# Mutating a minibinder against an MmcQ/YjbR family protein

The target is an MmcQ/YjbR family DNA-binding protein from Actinomycetes.

Target sequence: MAEGSRRARAEDVQELVLQMPHVSVWPGRPDRPIYQVGGKSFVFYRNPRPDAVDPQTGERYADVIVFWVPSEAAKQALLQDEASPFFTTPHFDGHLSVLLRETQIGELTLAELTEAVQEAWLSRASPTRAAAWLRTHTTGAGGHPGERLNRSAQDRESADGHDGHHRDTLSPSDPGAAALARRPR

Starting binder sequence: MTAKELRREIRRFLAEFRRQLSAFISKGVSSSTVSSVASRYLRRFRRYLKYFPKLSARERRRRRLRQ

Structure prediction before any mutation:
């Protein structure tokens, strides 16, 4: 789309997330949403935390968005790209995520933000849902009803035990699930 | 991360790409769907290609400095 080359804006995140199927908003945080697919967080607004601070003022960043990534290689490749506004902190060492400040979101084009949201969703969705979405979307953003089922995605369903639940802070030792937040997939 | 670890992750990535693409092709999905999925995997792969030379160069420099 011609719109994809424009700069991303903070309000685009919610719009892009809610375009994905099977998305729910965890109800306990209306001011800093946690977006989930099948009970698994894939994009969320982080509470201010001591590891993410302005080095000059010491103030905790209040505008951090966390995006899940599919692998450590994907994480490191994004972080090593000096043109990228994505970052991490030592707290997230070993976690499959990258962080973005809303004040730097305009360093991404809308197309780049769209891909980050879609890749995060794809990394956390069940294999069946991921394949179905991929089957019906030719360019990424904007795919919707009329989708065809793709049977090939049903290889694995075991990811739910590792990280099926949201947290303000991701931890390497996070058992991944509070029983209360578990959801059907 | 080390260059060896990245090579291992690239191999896993390529195996997954092959499996996904083969499954779509065998199912007879449209050429535009195959192209879209392939393009997505290729964008991920291009990021690895940018990163890998930086890791390898660091490893060669460290060996040279030890000599």
């Amino acid at each position: 789309m011609a719109e994809g080359s424009r700069r991303a804006r903070a309000e685009d995140v919610q719009e892009l997330v809610l375009q994905m199927p099977h998305v729910s908003v965890w109800p306990g945080r209306p001011d800093r949403p946690i977006y989930q697919v099948g009970g698994k967080s894939f994009v969320f607004y982080r509470n201010p935390r001591p590891d993410a601070v302005d080095p000059q003022t010491g103030e905790r960043y209040a505008d951090v968005i966390v995006f899940w990534v599919p692998s450590e290689a994907a994480k490191q490749a994004l972080l090593q790209d000096e043109a990228s506004p994505f970052f991490t902190t030592p707290h997230f060492d070993g976690h499959l995520s990258v962080l973005l400040r809303e004040t730097q979101i305009g360093e991404l084009t809308l197309a780049e933000l769209t891909e980050a949201v879609q890749e995060a969703w794809l990394s956390r969705a069940s294999p069946t849902r991921a394949a179905a979405w991929l089957r019906t979307h030719t360019t990424g953003a904007g795919g919707h009803p009329g989708e065809r089922l793709n049977r090939s995605a049903q290889d694995r369903e075991s990811a739910d035990g590792h990280d099926g639940h949201h947290r303000d802070t991701l931890s390497p030792s996070d058992p991944g699930a509070a029983a209360l937040a578990r959801r059907p997939r | 991360m080390t260059a060896k670890e990245l090579r291992r992750e690239i191999r896993r990535f390529l195996a997954e790409f092959r499996r996904q693409l083969s499954a779509f092709i065998s199912k007879g999905v449209s050429s535009s769907t195959v192209s879209s999925v392939a393009s997505r995997y290729l964008r991920r792969f291009r990021r690895y290609l940018k990163y890998f030379p930086k890791l390898s160069a660091r490893e060669r420099r460290r060996r040279r400095l030890r000599q």

All structures and outcomes here are computed rather than measured, so real binding may differ.

## Design 1: V37->A

Q: Is the V37->A variant predicted to be a poorer binder than the starting design?

A: Yes, a far poorer one. V37, on the binder's second helix, rests against target L134, and with alanine there the binder has no reliable pose. The smaller side chain probably gives up hydrophobic packing that this version of the binder needs. The starting design remains the incumbent, the best so far.

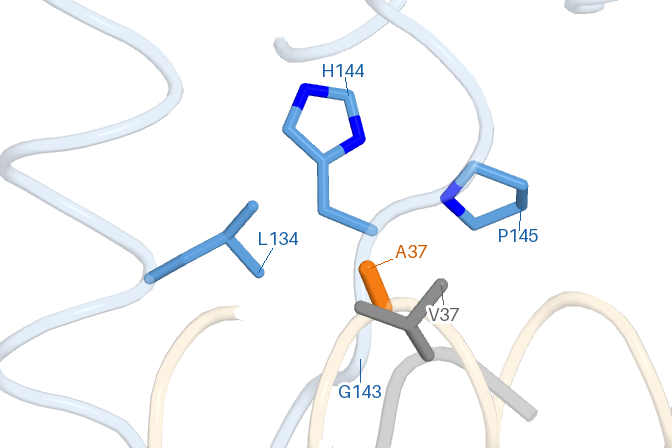
Binder V37->A beside target L134, with the old side chain gray, the new one orange and target residues blue. In every panel, a dashed line is a polar contact in that particular model; a bond that most other predictions lack is treated as absent in the text.

## Design 2: F24->N and K27->H

Q: In which direction do F24->N and K27->H push predicted binding?

A: Steeply downward. On the binder's first helix, F24 touches target A131 and L134, while K27 sits near the like-charged target R135. The variant cannot be placed with confidence. Trading an aromatic ring for a small polar amide may be costly, but this pair does not separate the two effects.

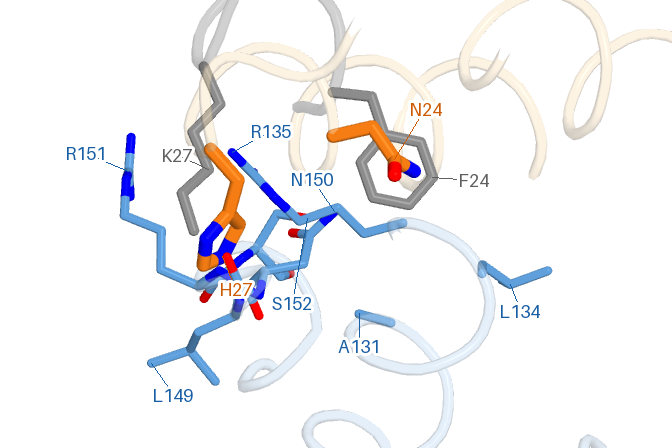
F24->N and K27->H overlaid on the earlier pose, near target A131, L134 and R135.

## Design 3: R40->L

Q: Is the R40->L variant expected to be worse at binding than the incumbent?

A: Yes, much worse. R40, on the binder's second helix, forms a salt bridge with target E119, hydrogen-bonds to target Q118 and lies against target L122 and W133. Leucine can make neither polar interaction, which may explain why no dependable pose emerges.

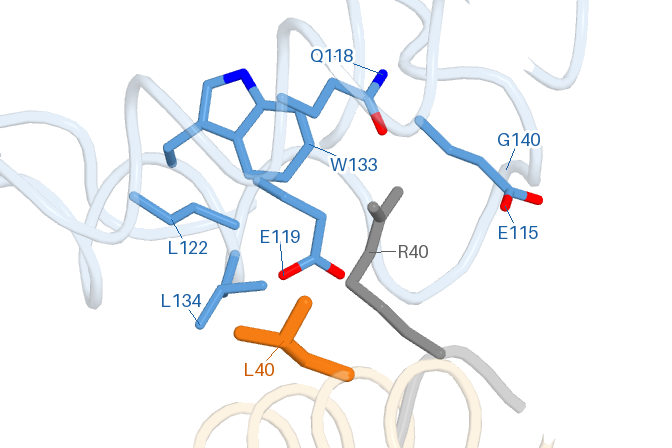
R40->L among target Q118, E119, L122 and W133.

## Design 4: L14->R

Q: Can the L14->R variant out-bind the incumbent in the prediction?

A: No, it falls far short. L14, on the binder's first helix, has no consistent target contact, so the contacts do not explain why the pose becomes uncertain. A charged side chain here might disturb the binder's own fold.

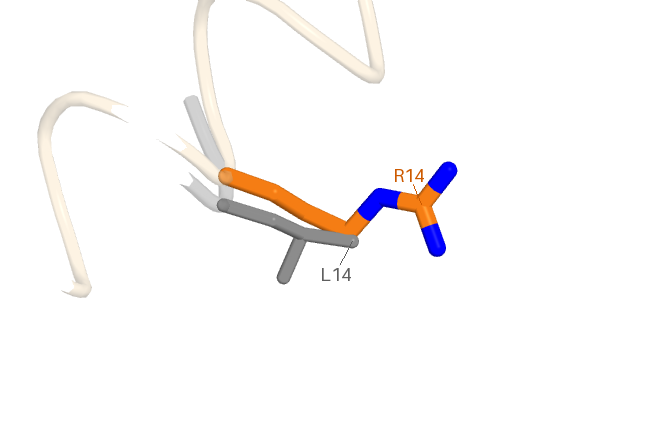
L14->R overlaid on the earlier pose, with no target residue near enough to draw.

## Design 5: V37->L and R44->E

Q: Is the variant with V37->L and R44->E predicted to be a stronger binder?

A: No, it is a far weaker one. On the binder's second helix, V37 meets target L134 and R44 forms a salt bridge with target E119. The variant has no trustworthy pose. Glutamate could repel E119, and the bulkier leucine could fit poorly; either or both may be responsible.

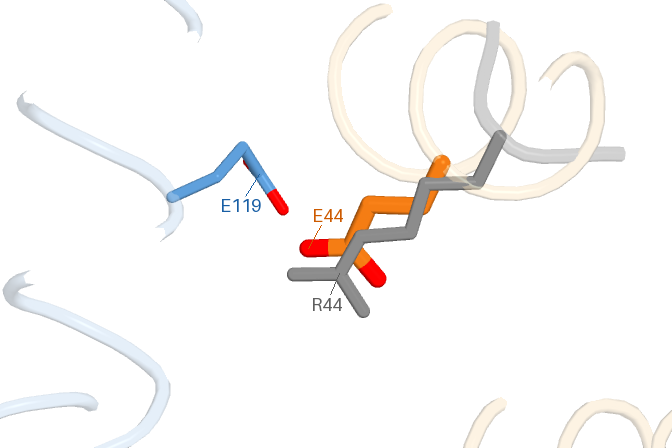
R44->E overlaid on the earlier pose, beside target E119.

## Design 6: R47->Q and R58->H

Q: Do R47->Q and R58->H make a poorer modelled binder than the incumbent?

A: Yes, a much poorer one. Further along the binder's second helix, R47 leans on target L78 and R58 hydrogen-bonds to target Q80. Both replacements are shorter and largely uncharged. Lost reach or lost positive charge could account for the variant's uncertain placement.

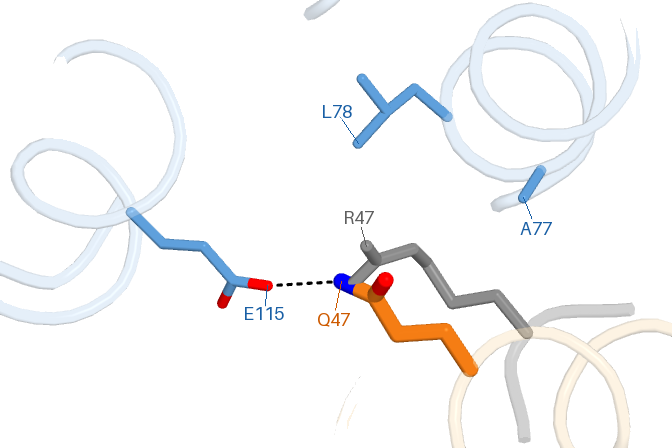
R47->Q near target A77, L78 and E115.

## Design 7: R43->E and R44->E

Q: In which direction do R43->E and R44->E push computed binding?

A: Sharply downward. Binder R43 and R44, neighbours on the second helix, form salt bridges with target E115 and E119 respectively. Reversing both charges plausibly turns attraction to this acidic patch into repulsion, and no convincing pose remains. The starting design is still the incumbent.

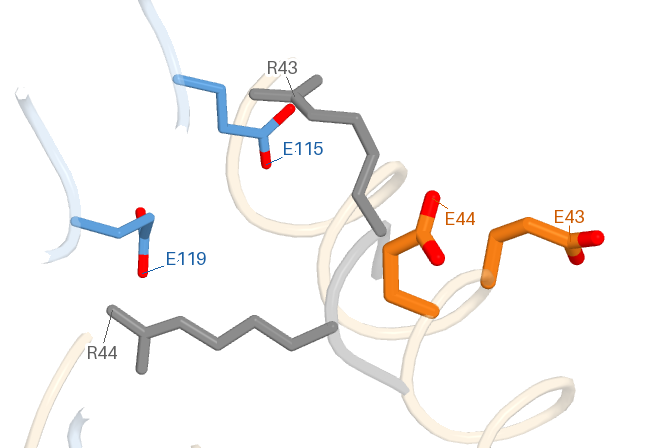
R43->E and R44->E overlaid on the earlier pose, with target E115 and E119.

## Design 8: A23->D and R64->G

Q: Is the variant with A23->D and R64->G predicted to be worse at binding than the incumbent?

A: No, it is better. Binder position 23 lies on the first helix and position 64 in a loop, and neither holds a steady target contact before or after. Elsewhere, binder R44 gains packing against target E119. The benefit may be indirect, and neither mutation can take sole credit. Both carry forward.

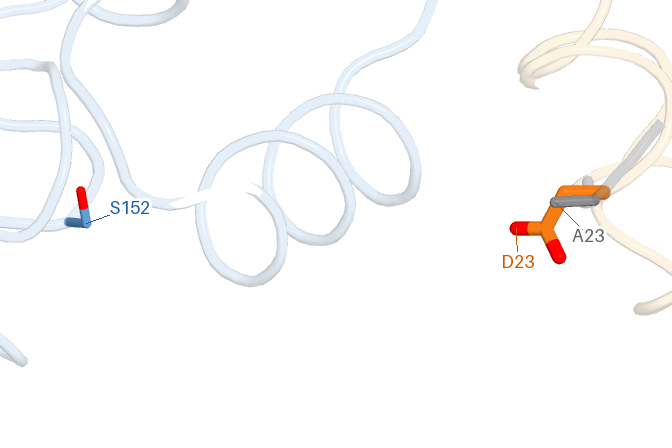
A23->D with target S152.

## Design 9: K27->H

Q: Can the K27->H variant out-bind the new incumbent, as modelled?

A: Yes, it can. Binder K27 holds a positive charge near target R135, whereas the mostly neutral histidine packs against that arginine, probably relieving repulsion. The pose shifts: binder D23 gains a salt bridge with R135, and binder Q20 reaches target L134. Binder M1 loses its contact with target E72, as does binder L6 with target A73.

K27->H carries forward. Its success makes F24->N the likelier culprit in design 2, although the backgrounds differ.

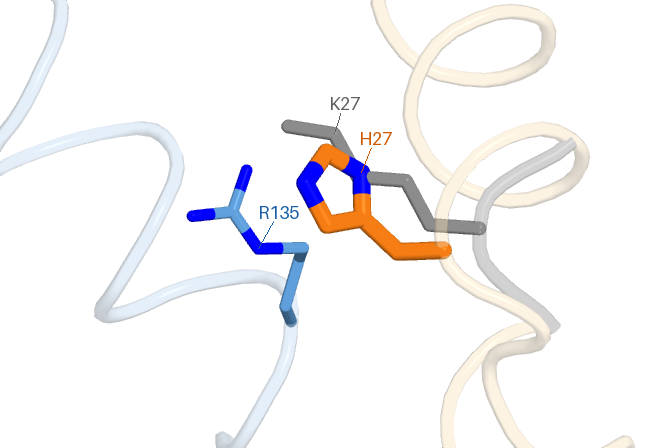
K27->H beside target R135, with the old binder overlaid on the new pose.

## Design 10: R47->E and Y51->S

Q: Is the variant with R47->E and Y51->S expected to be a stronger binder?

A: No, it is much weaker. On the binder's second helix, R47 touches target A77 and L78, and Y51 spreads across target Q76, A77 and Q80. The variant cannot be positioned reliably. Serine lacks the ring's broad surface, and glutamate may be unwelcome near target E115, so both could contribute.

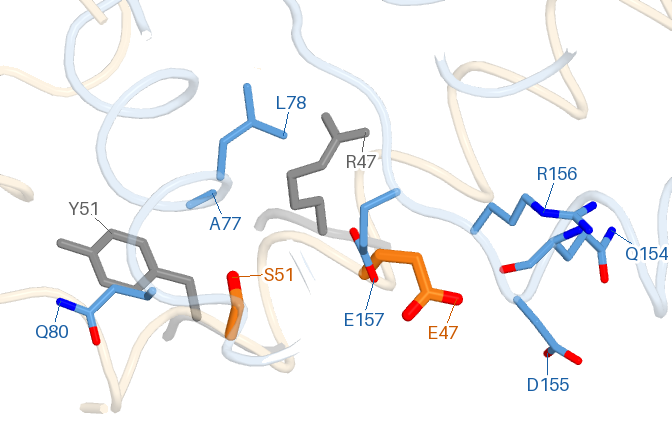
R47->E and Y51->S overlaid on the earlier pose, near target A77, L78 and Q80.

## Design 11: F13->T and V37->A

Q: Is the variant with F13->T and V37->A predicted to be a poorer binder than the incumbent?

A: No, it is a better binder. Binder position 13, on the first helix, has no lasting target contact with either side chain, and binder A37 gives up valine's contact with target L134. The pose shifts, so that binder S32 meets target T138 and binder T33 hydrogen-bonds to the backbone of target R135. Binder R40 lets go of target Q118 and L122.

V37->A alone is very harmful in design 1, so its effect seems to depend on F13->T, the mutations already adopted, or both. F13->T and V37->A carry forward together.

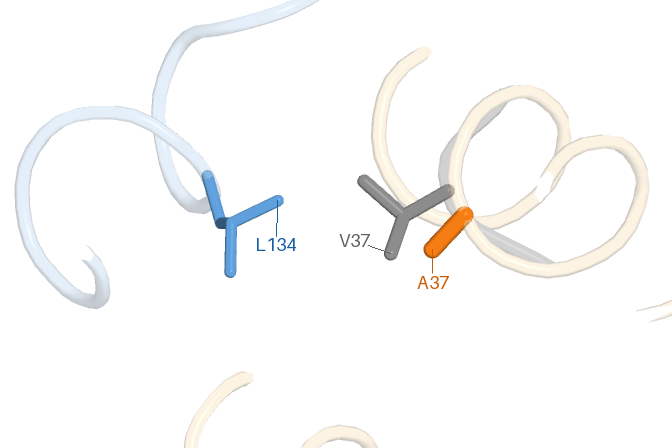
V37->A with target L134.

## Design 12: F24->N and R40->L

Q: In which direction do F24->N and R40->L push modelled binding?

A: Far downward. Binder F24 now rests on target L134 and R135, while binder R40 keeps its salt bridge with target E119. The variant has no clear pose, perhaps because it loses aromatic packing and a charge pair at once.

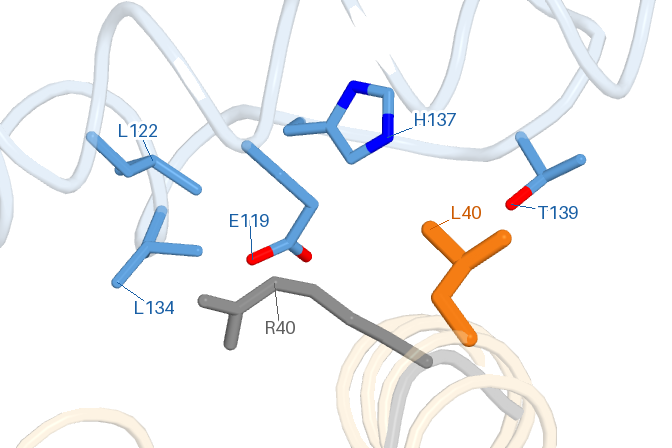
R40->L overlaid on the earlier pose, near target E119, L122 and L134.

## Design 13: R40->L

Q: Is the variant with R40->L alone expected to be worse at binding than the present incumbent?

A: Yes, it is worse. Binder L40 still touches target E119 but cannot form the salt bridge, a likely reason for the decline. Binder S32 also loses target T138, and binder T33 loses its hydrogen bond to the backbone of target R135. The drop is smaller than in design 12, suggesting that F24->N does harm of its own there.

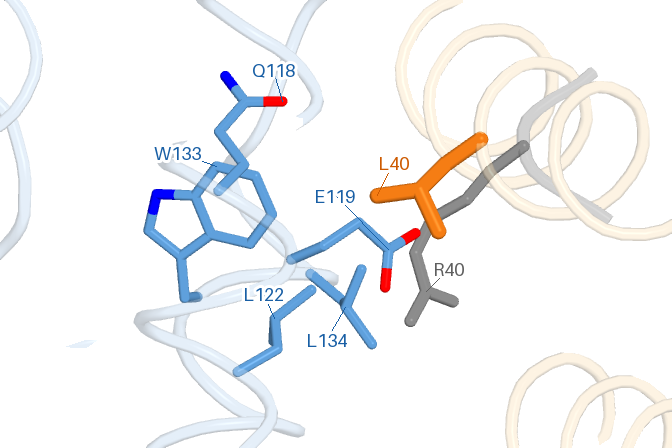
R40->L near target Q118, E119, L122, W133 and L134.

## Design 14: Y51->N

Q: Can the Y51->N variant out-bind the incumbent in the computed comparison?

A: No, it falls short by a wide margin. Binder N51 keeps contact with target Q80 and hydrogen-bonds to the backbone of target A77, but lacks tyrosine's packing against target Q76 and A77. Binder K54 also loses its hydrogen bond to the Q80 backbone. The new polar contact apparently cannot make up for the ring.

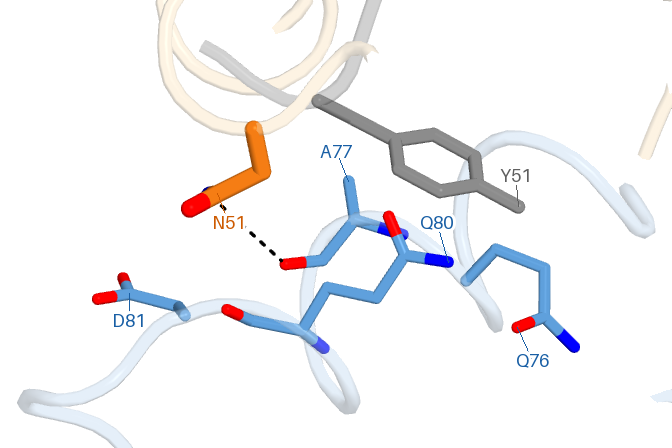
Y51->N beside target Q76, A77 and Q80.

## Design 15: R44->K

Q: Is the R44->K variant predicted to be a stronger binder?

A: No, it binds about as well. Binder K44 preserves the salt bridge with target E119, though binder R43 loses its packing against target E115. Positive charge seems to matter more at position 44 than arginine's particular shape. The incumbent keeps R44.

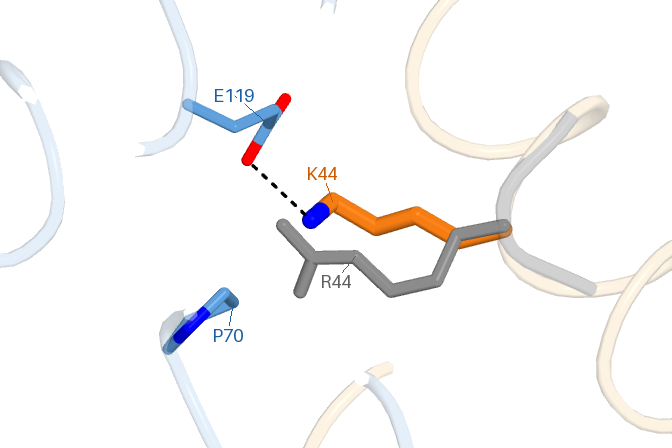
R44->K with target P70 and E119.

## Design 16: V34->T and R40->L

Q: Do V34->T and R40->L make a poorer predicted binder than the incumbent?

A: Yes, a poorer binder. Binder position 34, on the second helix, makes no regular target contact either way. Binder L40 only grazes target E119, L122, W133 and L134, and the salt bridge is gone. Binder T33 picks up target T136 but loses its hydrogen bond to the target R135 backbone, and binder S32 leaves target T138. The resemblance to design 13 points to R40->L as the main cost.

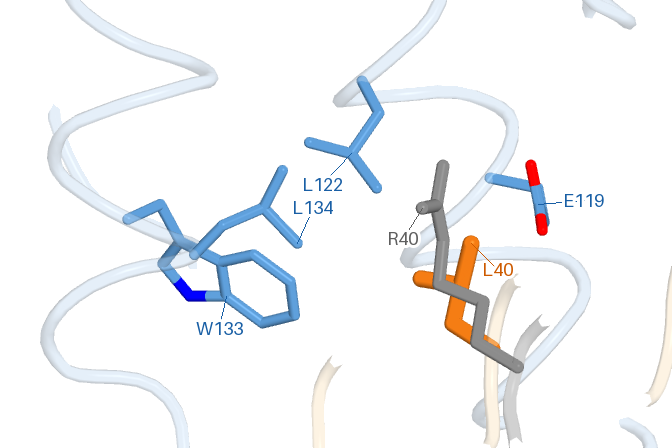
R40->L with target E119, L122, W133 and L134.

## Design 17: V29->E and R43->K

Q: In which direction do V29->E and R43->K push expected binding?

A: Strongly downward. V29, in the loop between the binder's helices, lies against target R135, and binder R43 both packs and pairs its charge with target E115. The variant's placement is uncertain, even though both new charges look compatible with those partners. Lost packing may be the cause, but neither mutation is tested alone.

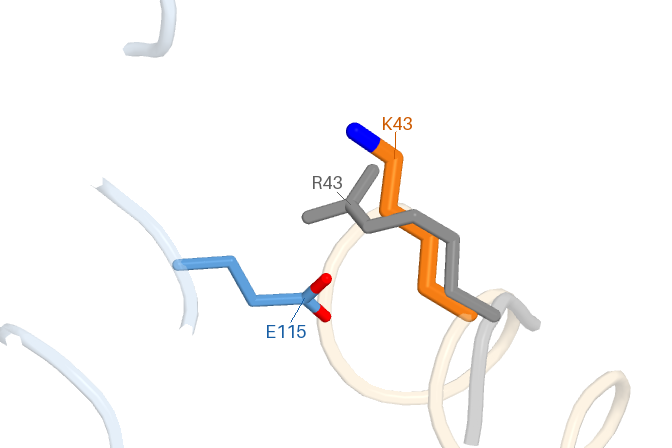
R43->K overlaid on the earlier pose, beside target E115.

## The resulting binder and what the predictions favor

The overall best is design 11, which carries F13->T, A23->D, K27->H, V37->A and R64->G. It is predicted to bind far better than the starting design, with a confidently modelled interface.

Final binder sequence: MTAKELRREIRRTLAEFRRQLSDFISHGVSSSTVSSAASRYLRRFRRYLKYFPKLSARERRRRGLRQ

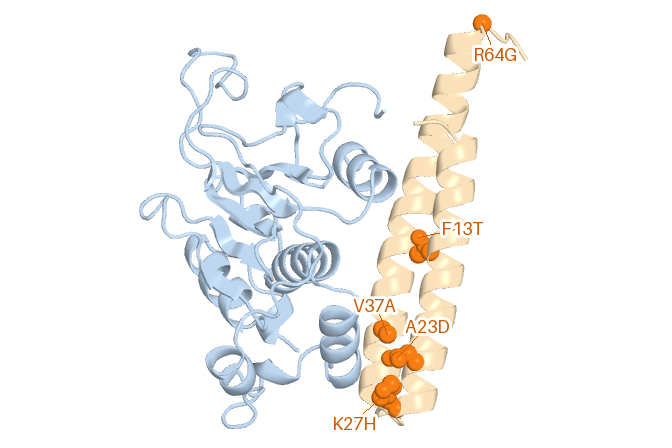
The whole final complex, with the target pale blue, the binder pale orange and the side chains that differ from the start as orange spheres.

The predictions favor positive side chains facing target E115 and E119, supplied by binder R40, R43, R44 and R47. Arginine beats leucine at position 40 in every background tried, while lysine serves about equally at 44. Every design that puts glutamate into this group fares far worse, though each carries two mutations.

They also favor an aromatic ring on either side of that charged patch: binder Y51 against target Q76, A77 and Q80, and binder F24 against target L134 and R135. Around R135, they prefer histidine to lysine at binder position 27, with binder D23 supplying a salt bridge, V29 packing and T33 a hydrogen bond to the target backbone.

The predictions argue against small polar replacements for either ring, against stripping positive charge from the second helix, and against arginine at binder position 14. Alanine at binder position 37 is favored only in the company of the other retained mutations, so it should not be treated as a gain on its own.